# Fitting a Minibinder to MepB

A phenylalanine of MepB, a protein from *Saccharospirillum salsuginis*, lay against both a leucine and a tryptophan of the 85-residue minibinder that served as the starting design. All structures and binding effects described here were computed, and would need experiments to confirm them.

Target sequence: MVICAEPKIEHESHEYGALRFTLDGKDAVFRQAKTTPKKIGQFVTLWKRDTPTSEISPFDSEDEIELFVVATCNASQHGVFLFDREILTRKGVVSINGKGGKRAMRVYAPWDEPHSKQAIRTQVWQLDCFHSLD

Starting binder: MSRRRRLIIAGALAWRDKKGNIIYLIGNYAVKKRVGREKYRLHDTVKRVAKEVTLDELARELGLVQVVDENGNVRLLSPEAARRR

The predicted pose of the binder on its target:
């Protein structure tokens, strides 16, 4: 997935899907969610490497990253999830002292219609962090 | 052939959506420049409201100073960064 900041937009964007920037004094990362075949919602990776050769791992509650920006879209609509570290830790996406966490998750925008109870509950809390960009 | 100056917002994360619009994320704001539109759509992510603003209004809302760089691009800079020019 290519995250494209058009040329000379302050060099805040970078490759590896691990764009690092400061937003309102908080360290943040950016990810573009993508559609996958036959599944409702969009898939986003939320992993890091502590060194270029290390294994991928979830973000951790001890990491400096406080804000996780996930862009999402369908054919006609666009939005962004602004997840903070606290909610992602509480929901098991960010690991605690290296335990638990996830390397990826599925996000459900308002236009997604998940069917299972688990996916519906996931959408409910994710939408508290959602902002339409329409 | 485009002759438009590009807008660069210091401290913003910027990306392009599938329709070619440019989105900036800075502070508590998301800013969208739609292709073919003169005004910007300014989204306040705390108040969850949006409005159409001119470039001058955008600079004021963001607390930034408008300058033109050596390539003719418009930059919104912090007051401190603008003074170094």

That phenylalanine, target Phe30, belonged to a hydrophobic strand surface that included Phe21, Leu23, Val69 and Ala71. Binder Leu13, Trp15 and Leu25 covered it, while binder Lys32, Arg41, His43 and Arg48 hydrogen-bonded to the backbone of the target's C-terminal segment. Each mutant was made from the running best, initially the starting binder, and compared with it.

## 1. Leu7→Val + Asp17→Glu + Leu25→Tyr

Binder Leu7 had no steady contact, Asp17 lay against target His78, and binder Leu25 met target Leu23 and Val69. Predicted binding was far weaker, and no reliable complex emerged. Tyrosine may have been too large and polar for the leucine's site, although its effect was not isolated.

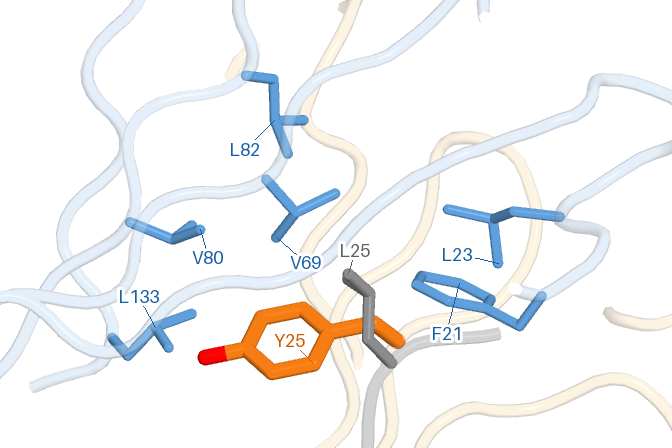
Leu25→Tyr, with the old side chain gray, the new one orange, and target residues including Leu23, Val69 and Leu82 blue. Throughout, dashed lines are the polar contacts of just the one model drawn; the discussion ignores those that don't recur across predictions.

## 2. Asp17→Phe + Lys32→Val + Leu77→Lys

Binder Asp17 touched target His78, binder Lys32 hydrogen-bonded to the backbone of target Leu133, and binder Leu77 had no lasting partner. The mutant was far inferior by the score and could not be placed with confidence. Valine has no side-chain donor, so losing the lysine's bond was one plausible cause.

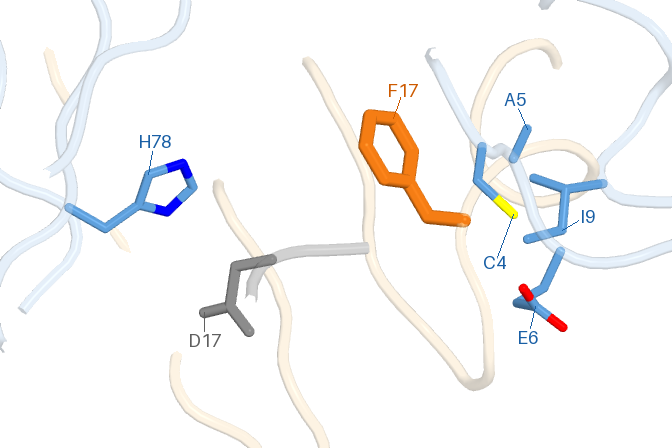
Asp17→Phe laid onto the earlier pose, with target Cys4, Ile9 and His78.

## 3. Thr45→Tyr

In a binder loop, Thr45 rested against target Leu82 and His131. The predicted effect of tyrosine was negative. It kept both contacts and added a backbone hydrogen bond to target His131, but the binder shifted. Accommodating the ring perhaps cost more than the bond returned.

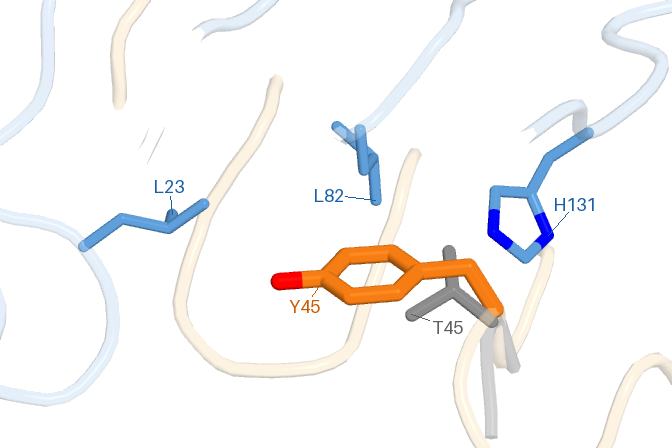
Thr45→Tyr beside target Leu23, Leu82 and His131.

## 4. Ile8→Lys + Ala14→Met + Ser78→Ala

Binder Ile8 and Ser78 made no steady contact, and Ala14 only grazed target Cys4 and Ile9. This mutant was expected to be a stronger binder and became the running best, carrying all three substitutions forward.

None of the new side chains held a target contact, but the pose shifted and binder Leu13 reached target Pro7. The benefit was therefore probably indirect, and could not be assigned to any one substitution.

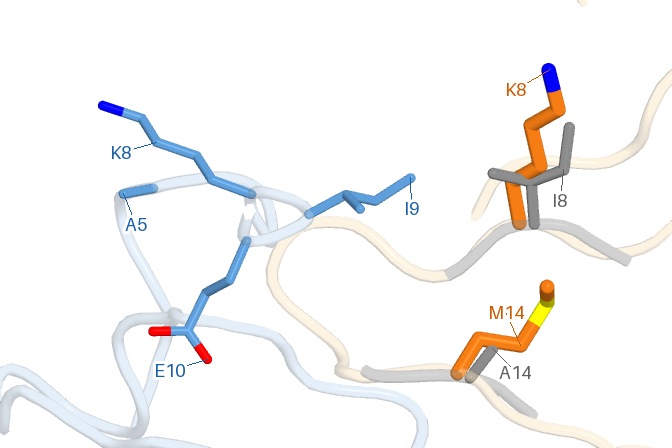
Ala14→Met and Ile8→Lys, with target Ala5, Lys8, Ile9 and Glu10.

## 5. Leu13→Tyr + His43→Leu + Leu62→Trp

Binder Leu13 sat against target Pro7, Phe21 and Phe30. Binder His43 bonded to the backbone of target Ser132 and leaned on Leu133, while binder Leu62 brushed target Met1. The predicted effect was strongly negative, leaving no dependable pose. A buried tyrosine hydroxyl or the loss of the histidine's hydrogen bond could have contributed.

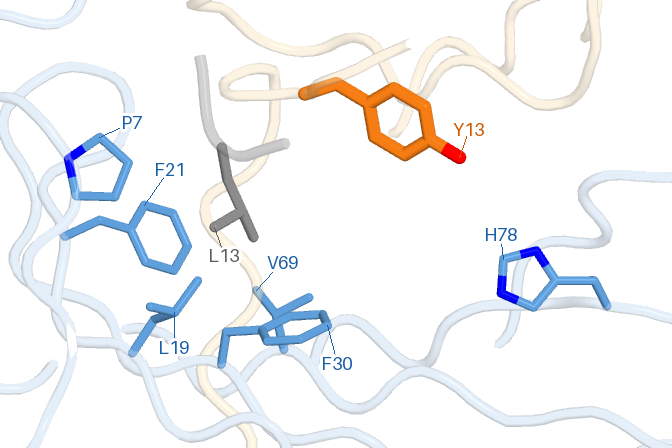
Leu13→Tyr laid onto the earlier pose, among target Pro7, Leu19, Phe21 and Phe30.

## 6. Gly11→Ile + Leu13→Phe + Trp15→Leu

Binder Gly11 lightly touched target Ile3, Ala5 and Thr22, and binder Leu13 met target Pro7, Phe21 and Phe30. Binder Trp15 spanned target Phe30, Ala71, His78 and Val80, hydrogen-bonding to the histidine. Predicted binding was much weaker, with no trustworthy placement. Leucine could hardly cover as much surface as the indole, which made it a suspect, though the three effects were confounded.

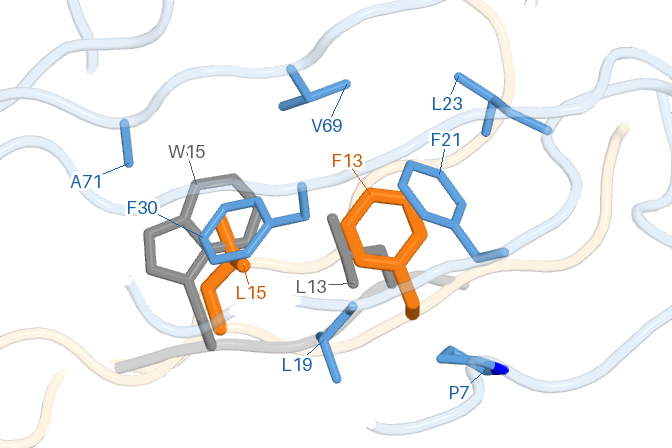
Leu13→Phe and Trp15→Leu laid onto the earlier pose, with target Pro7, Phe21, Phe30 and Ala71.

## 7. Leu13→Ile + Lys32→Ile + Leu64→Phe

Binder Leu13 contacted target Pro7, Phe21 and Phe30, binder Lys32 bonded to the backbone of target Leu133, and binder Leu64 skimmed target Val2. By the score, this combination was far inferior. Its pose was uncertain, but isoleucine could not have replaced the lysine's bond, and its β-branched shape may have fitted position 13 poorly.

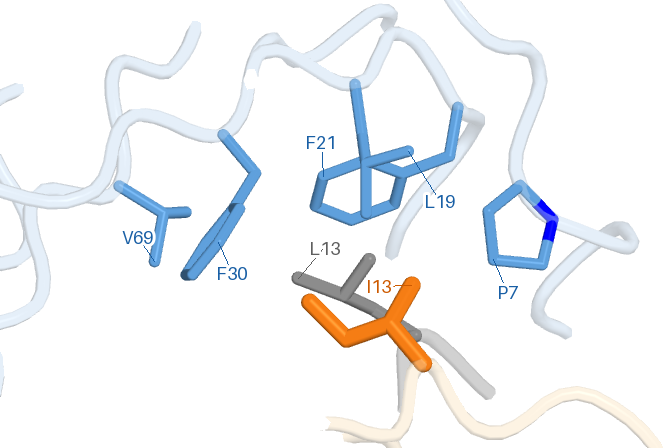
Leu13→Ile among target Pro7, Leu19, Phe21 and Phe30.

## 8. Gly63→Pro

Gly63 lay in a binder loop without a steady target contact. The proline mutant was expected to be a far weaker binder and yielded no convincing complex. Contacts did not explain this. Glycine can adopt backbone angles forbidden to proline, so the binder's own fold may have been disturbed.

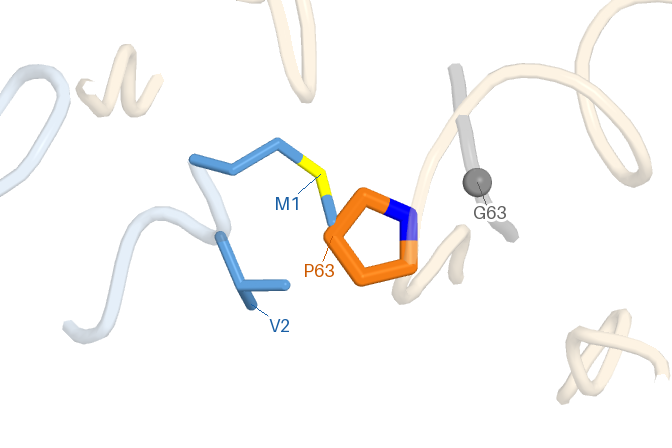
Gly63→Pro laid onto the earlier pose, with target Met1 and Val2.

## 9. Trp15→Ile + Leu25→Gly + Gly27→Phe

Binder Trp15 covered target Phe30, Ala71, His78 and Val80, and binder Leu25 covered target Leu23, Val69 and Leu82. Binder Gly27 just reached target Leu23 and Asp24. Predicted binding became far weaker, and the binder's position was unresolved. Shrinking two central side chains probably hollowed out the hydrophobic interface, while phenylalanine may have strained the loop.

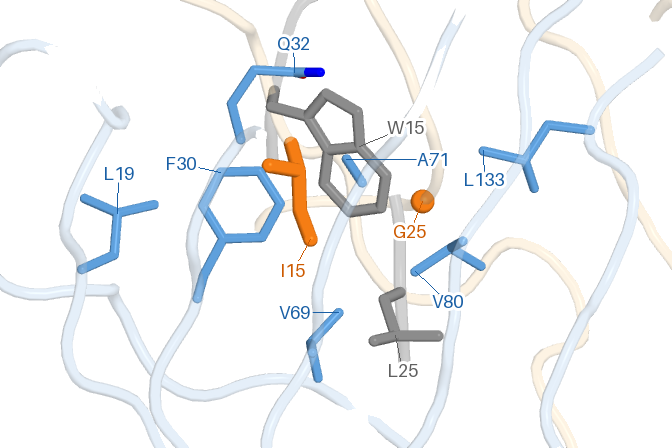
Trp15→Ile and Leu25→Gly, with target Phe30, Val69, Ala71 and Val80.

## 10. Leu13→Phe

From the binder's second strand, Leu13 touched target Pro7, Phe21 and Phe30. The phenylalanine mutant was superior by the score and became the running best.

The ring retained those partners and added target Leu19. A larger, flat, nonpolar side chain apparently filled this aromatic patch more completely. The same substitution had appeared in mutant 6, which suggested that its companions there had masked a useful change.

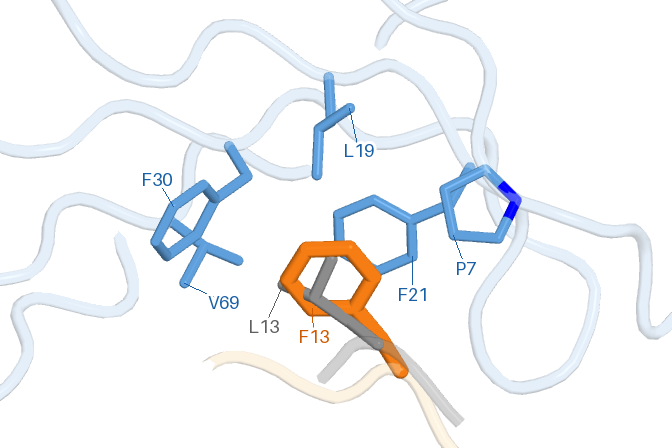
Leu13→Phe among target Pro7, Leu19, Phe21 and Phe30.

## 11. Phe13→Leu + Lys19→Val + Ala30→Thr

Binder Phe13 engaged target Pro7, Leu19, Phe21 and Phe30. Binder Lys19 grazed target Ala75, Ser76 and His78, and binder Ala30 grazed target Leu133. The predicted effect was strongly negative.

In a shifted pose, leucine kept only the two target phenylalanines, valine had no steady partner, and threonine pressed against target Leu133. Binder Trp15, Leu25 and His43 lost their packing against target Val80, Leu82 and Leu133, respectively. Since the loss exceeded the gain in mutant 10, the reversal at position 13 was probably not the only cause.

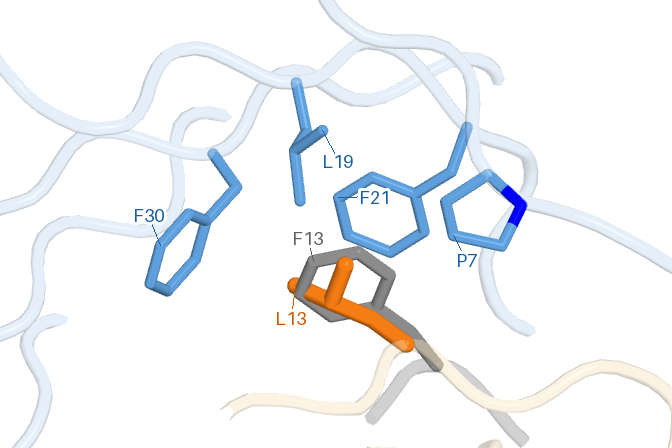
Phe13→Leu beside target Pro7, Leu19, Phe21 and Phe30.

## 12. Ala30→Asp

On the binder's fourth strand, Ala30 made only slight contact with target Leu133. With aspartate, predicted binding was much weaker and no reliable pose remained. A carboxylate is costly to remove from water, and the neighbouring leucine presumably offered nothing in compensation.

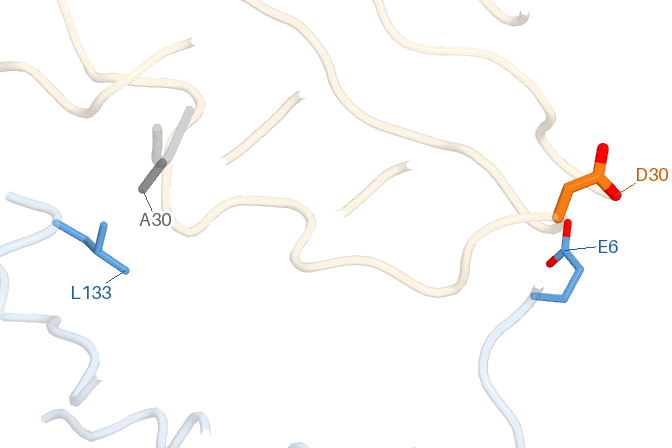
Ala30→Asp laid onto the earlier pose, with target Glu6 and Leu133.

## 13. Trp15→Leu

In the running best, binder Trp15 lay across target Phe30, Ala71 and Val80. The leucine mutant was far inferior by the score, with no credible placement. This single substitution supported the suspicion raised by mutants 6 and 9. Because the tryptophan no longer hydrogen-bonded to target His78 in this background, its broad surface was probably what mattered.

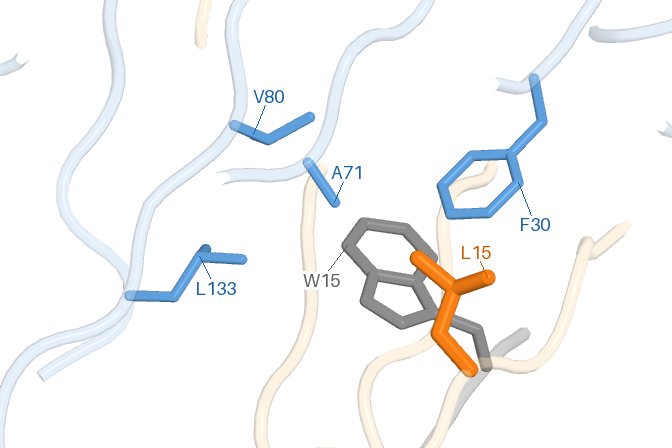
Trp15→Leu with target Phe30, Ala71, Val80 and Leu133.

## 14. Arg48→Gln

Binder Arg48 hydrogen-bonded to the backbone of target Asp128 and Phe130. The glutamine mutant was expected to be a weaker binder. Its new side chain merely brushed target Phe130 and His131, the pose moved, and binder Leu25 lost target Leu82. Glutamine likely lacked the reach and array of donors that let arginine bridge backbone carbonyls.

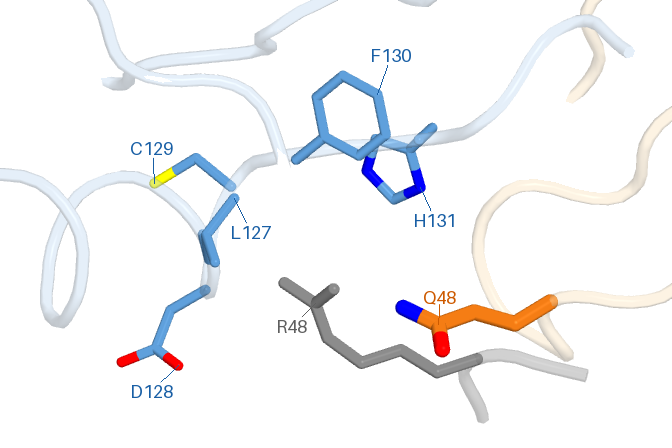
Arg48→Gln beside the target segment from Leu127 to His131.

## 15. Thr45→Leu

Binder Thr45 contacted target Leu82 and His131. Predicted binding was essentially unchanged with leucine, and the running best kept its threonine.

Leucine retained only target His131. As the pose adjusted, binder Arg41 gained packing against target Asp134, while binder Ile23 and Leu25 lost target Leu133 and Leu82, respectively. These changes may have roughly cancelled, with the loop accepting leucine more easily than the bulkier tyrosine.

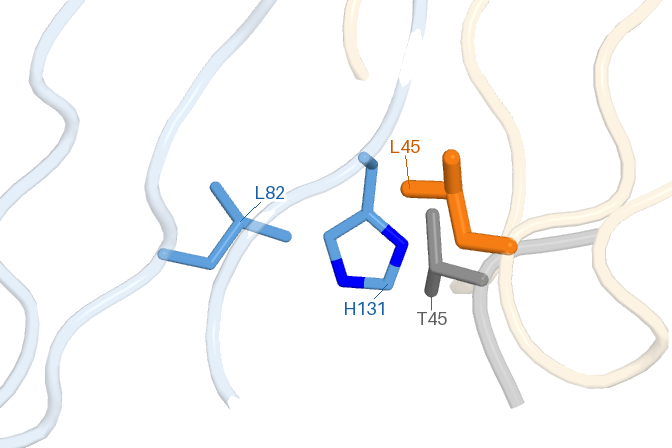
Thr45→Leu beside target Leu82 and His131.

## 16. Leu25→Lys + Lys32→Asn + Arg48→Gly

Binder Leu25 nestled among target Leu23, Val69 and Leu82. Binder Lys32 held target Leu133, and binder Arg48 bonded to target Asp128 and Phe130. The predicted effect was large and negative.

The binder adopted a different pose, with Lys25 against target Leu19 and Phe30 and no steady contacts from the other two new residues. Putting a charge in the hydrophobic patch while removing bonds to the target backbone probably undermined the original arrangement.

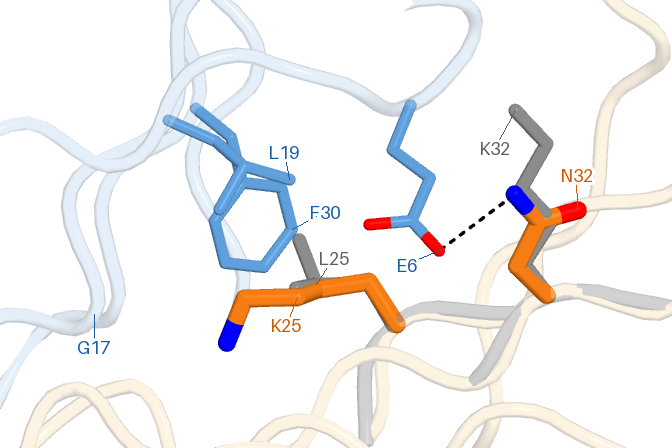
Leu25→Lys and Lys32→Asn, with the old binder laid onto the new pose near target Glu6, Gly17, Leu19 and Phe30.

## 17. Phe13→Ile + Lys18→Glu + Thr45→Pro

Binder Phe13 occupied the patch around target Phe21 and Phe30, binder Lys18 touched target Cys73, and binder Thr45 met target Leu82 and His131. This mutant was expected to be a much weaker binder, and its contacts could not be established. Loss of the ring, charge reversal and a stiffened loop were all possible causes.

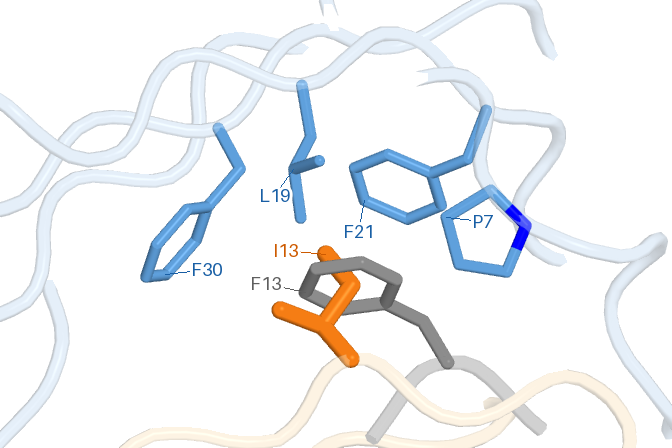
Phe13→Ile among target Pro7, Leu19, Phe21 and Phe30.

## 18. Phe13→Asn + Leu25→Trp + Ile26→Glu

Binder Phe13 and Leu25 together covered much of the hydrophobic surface, including target Phe21, Phe30 and Val69, while binder Ile26 skimmed target Leu23. The mutant was far inferior by the score and lacked a well-defined pose. Asparagine was probably too small and polar for its site, and tryptophan too bulky, though neither was tested alone.

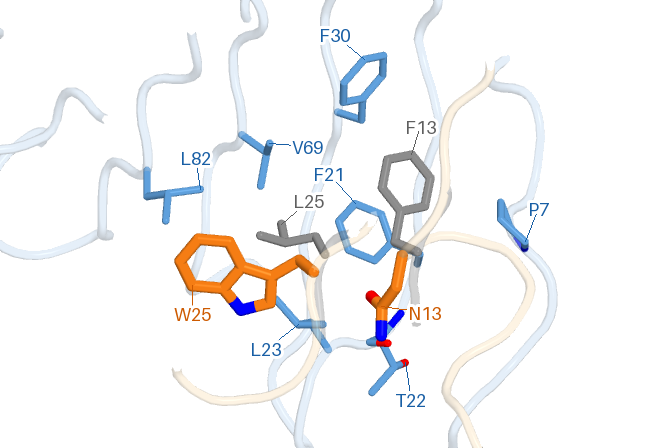
Leu25→Trp and Phe13→Asn laid onto the earlier pose, with target Phe21, Leu23, Phe30 and Val69.

## 19. Gly27→Phe

Gly27, in a binder loop, made glancing contact with target Leu23 and Asp24. Predicted binding was far weaker with phenylalanine. The ring touched the same residues just as lightly, while the pose shifted and binder Leu25 lost target Leu82. The added bulk seemingly disturbed existing packing without supplying any of its own.

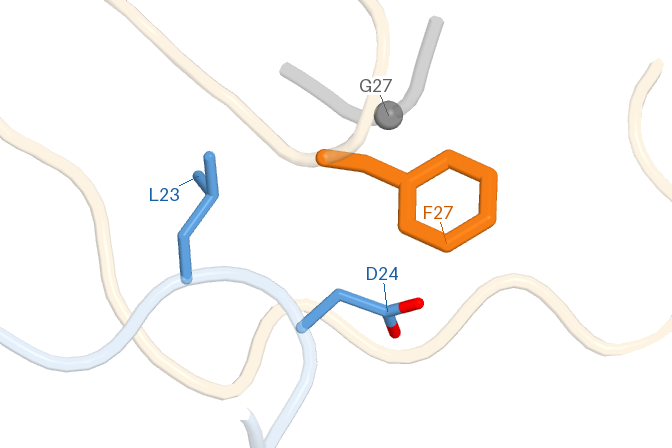
Gly27→Phe beside target Leu23 and Asp24.

## What MepB wants from a binder

The best design overall was mutant 10, which carried Ile8→Lys + Leu13→Phe + Ala14→Met + Ser78→Ala. It was far superior to the start by the score, and its interface was predicted with confidence.

Final binder: MSRRRRLKIAGAFMWRDKKGNIIYLIGNYAVKKRVGREKYRLHDTVKRVAKEVTLDELARELGLVQVVDENGNVRLLAPEAARRR

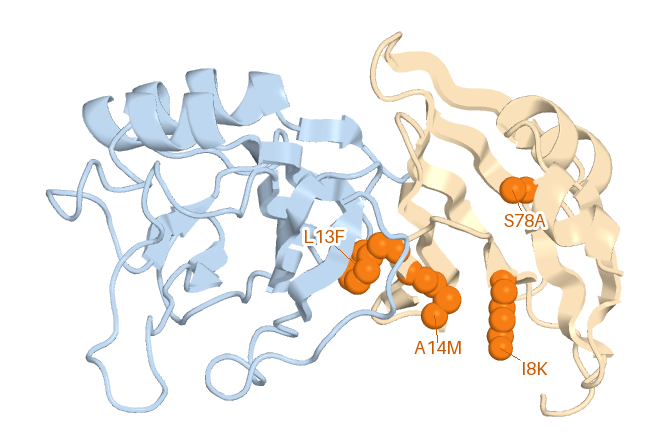
The final complex, with the target pale blue, the binder pale orange, and side chains that differ from the start as orange spheres.

The predictions favored a closely fitted hydrophobic centre built from three binder positions. Position 13 did best with phenylalanine, against target Pro7, Leu19, Phe21 and Phe30. Position 15 called for the breadth of tryptophan over target Phe30, Ala71 and Val80. Leucine suited position 25, against target Leu23, Val69 and Leu82, although its replacements were tested only in combination.

Beside that centre, the predictions favored hydrogen bonds from binder Lys32, Arg41, His43 and Arg48 to the target's C-terminal backbone. The clearest evidence was for the long arginine at position 48, whereas Arg41 was never varied. Binder position 45 accepted threonine or leucine.

The binder changes to avoid, by these predictions, were a smaller side chain at position 15, a negative charge at 30, an aromatic ring at 27 or 45, and proline in place of Gly63. Positions 27, 30 and 63 had little or no contact with MepB, so a residue's small share of the interface did not make it free to change.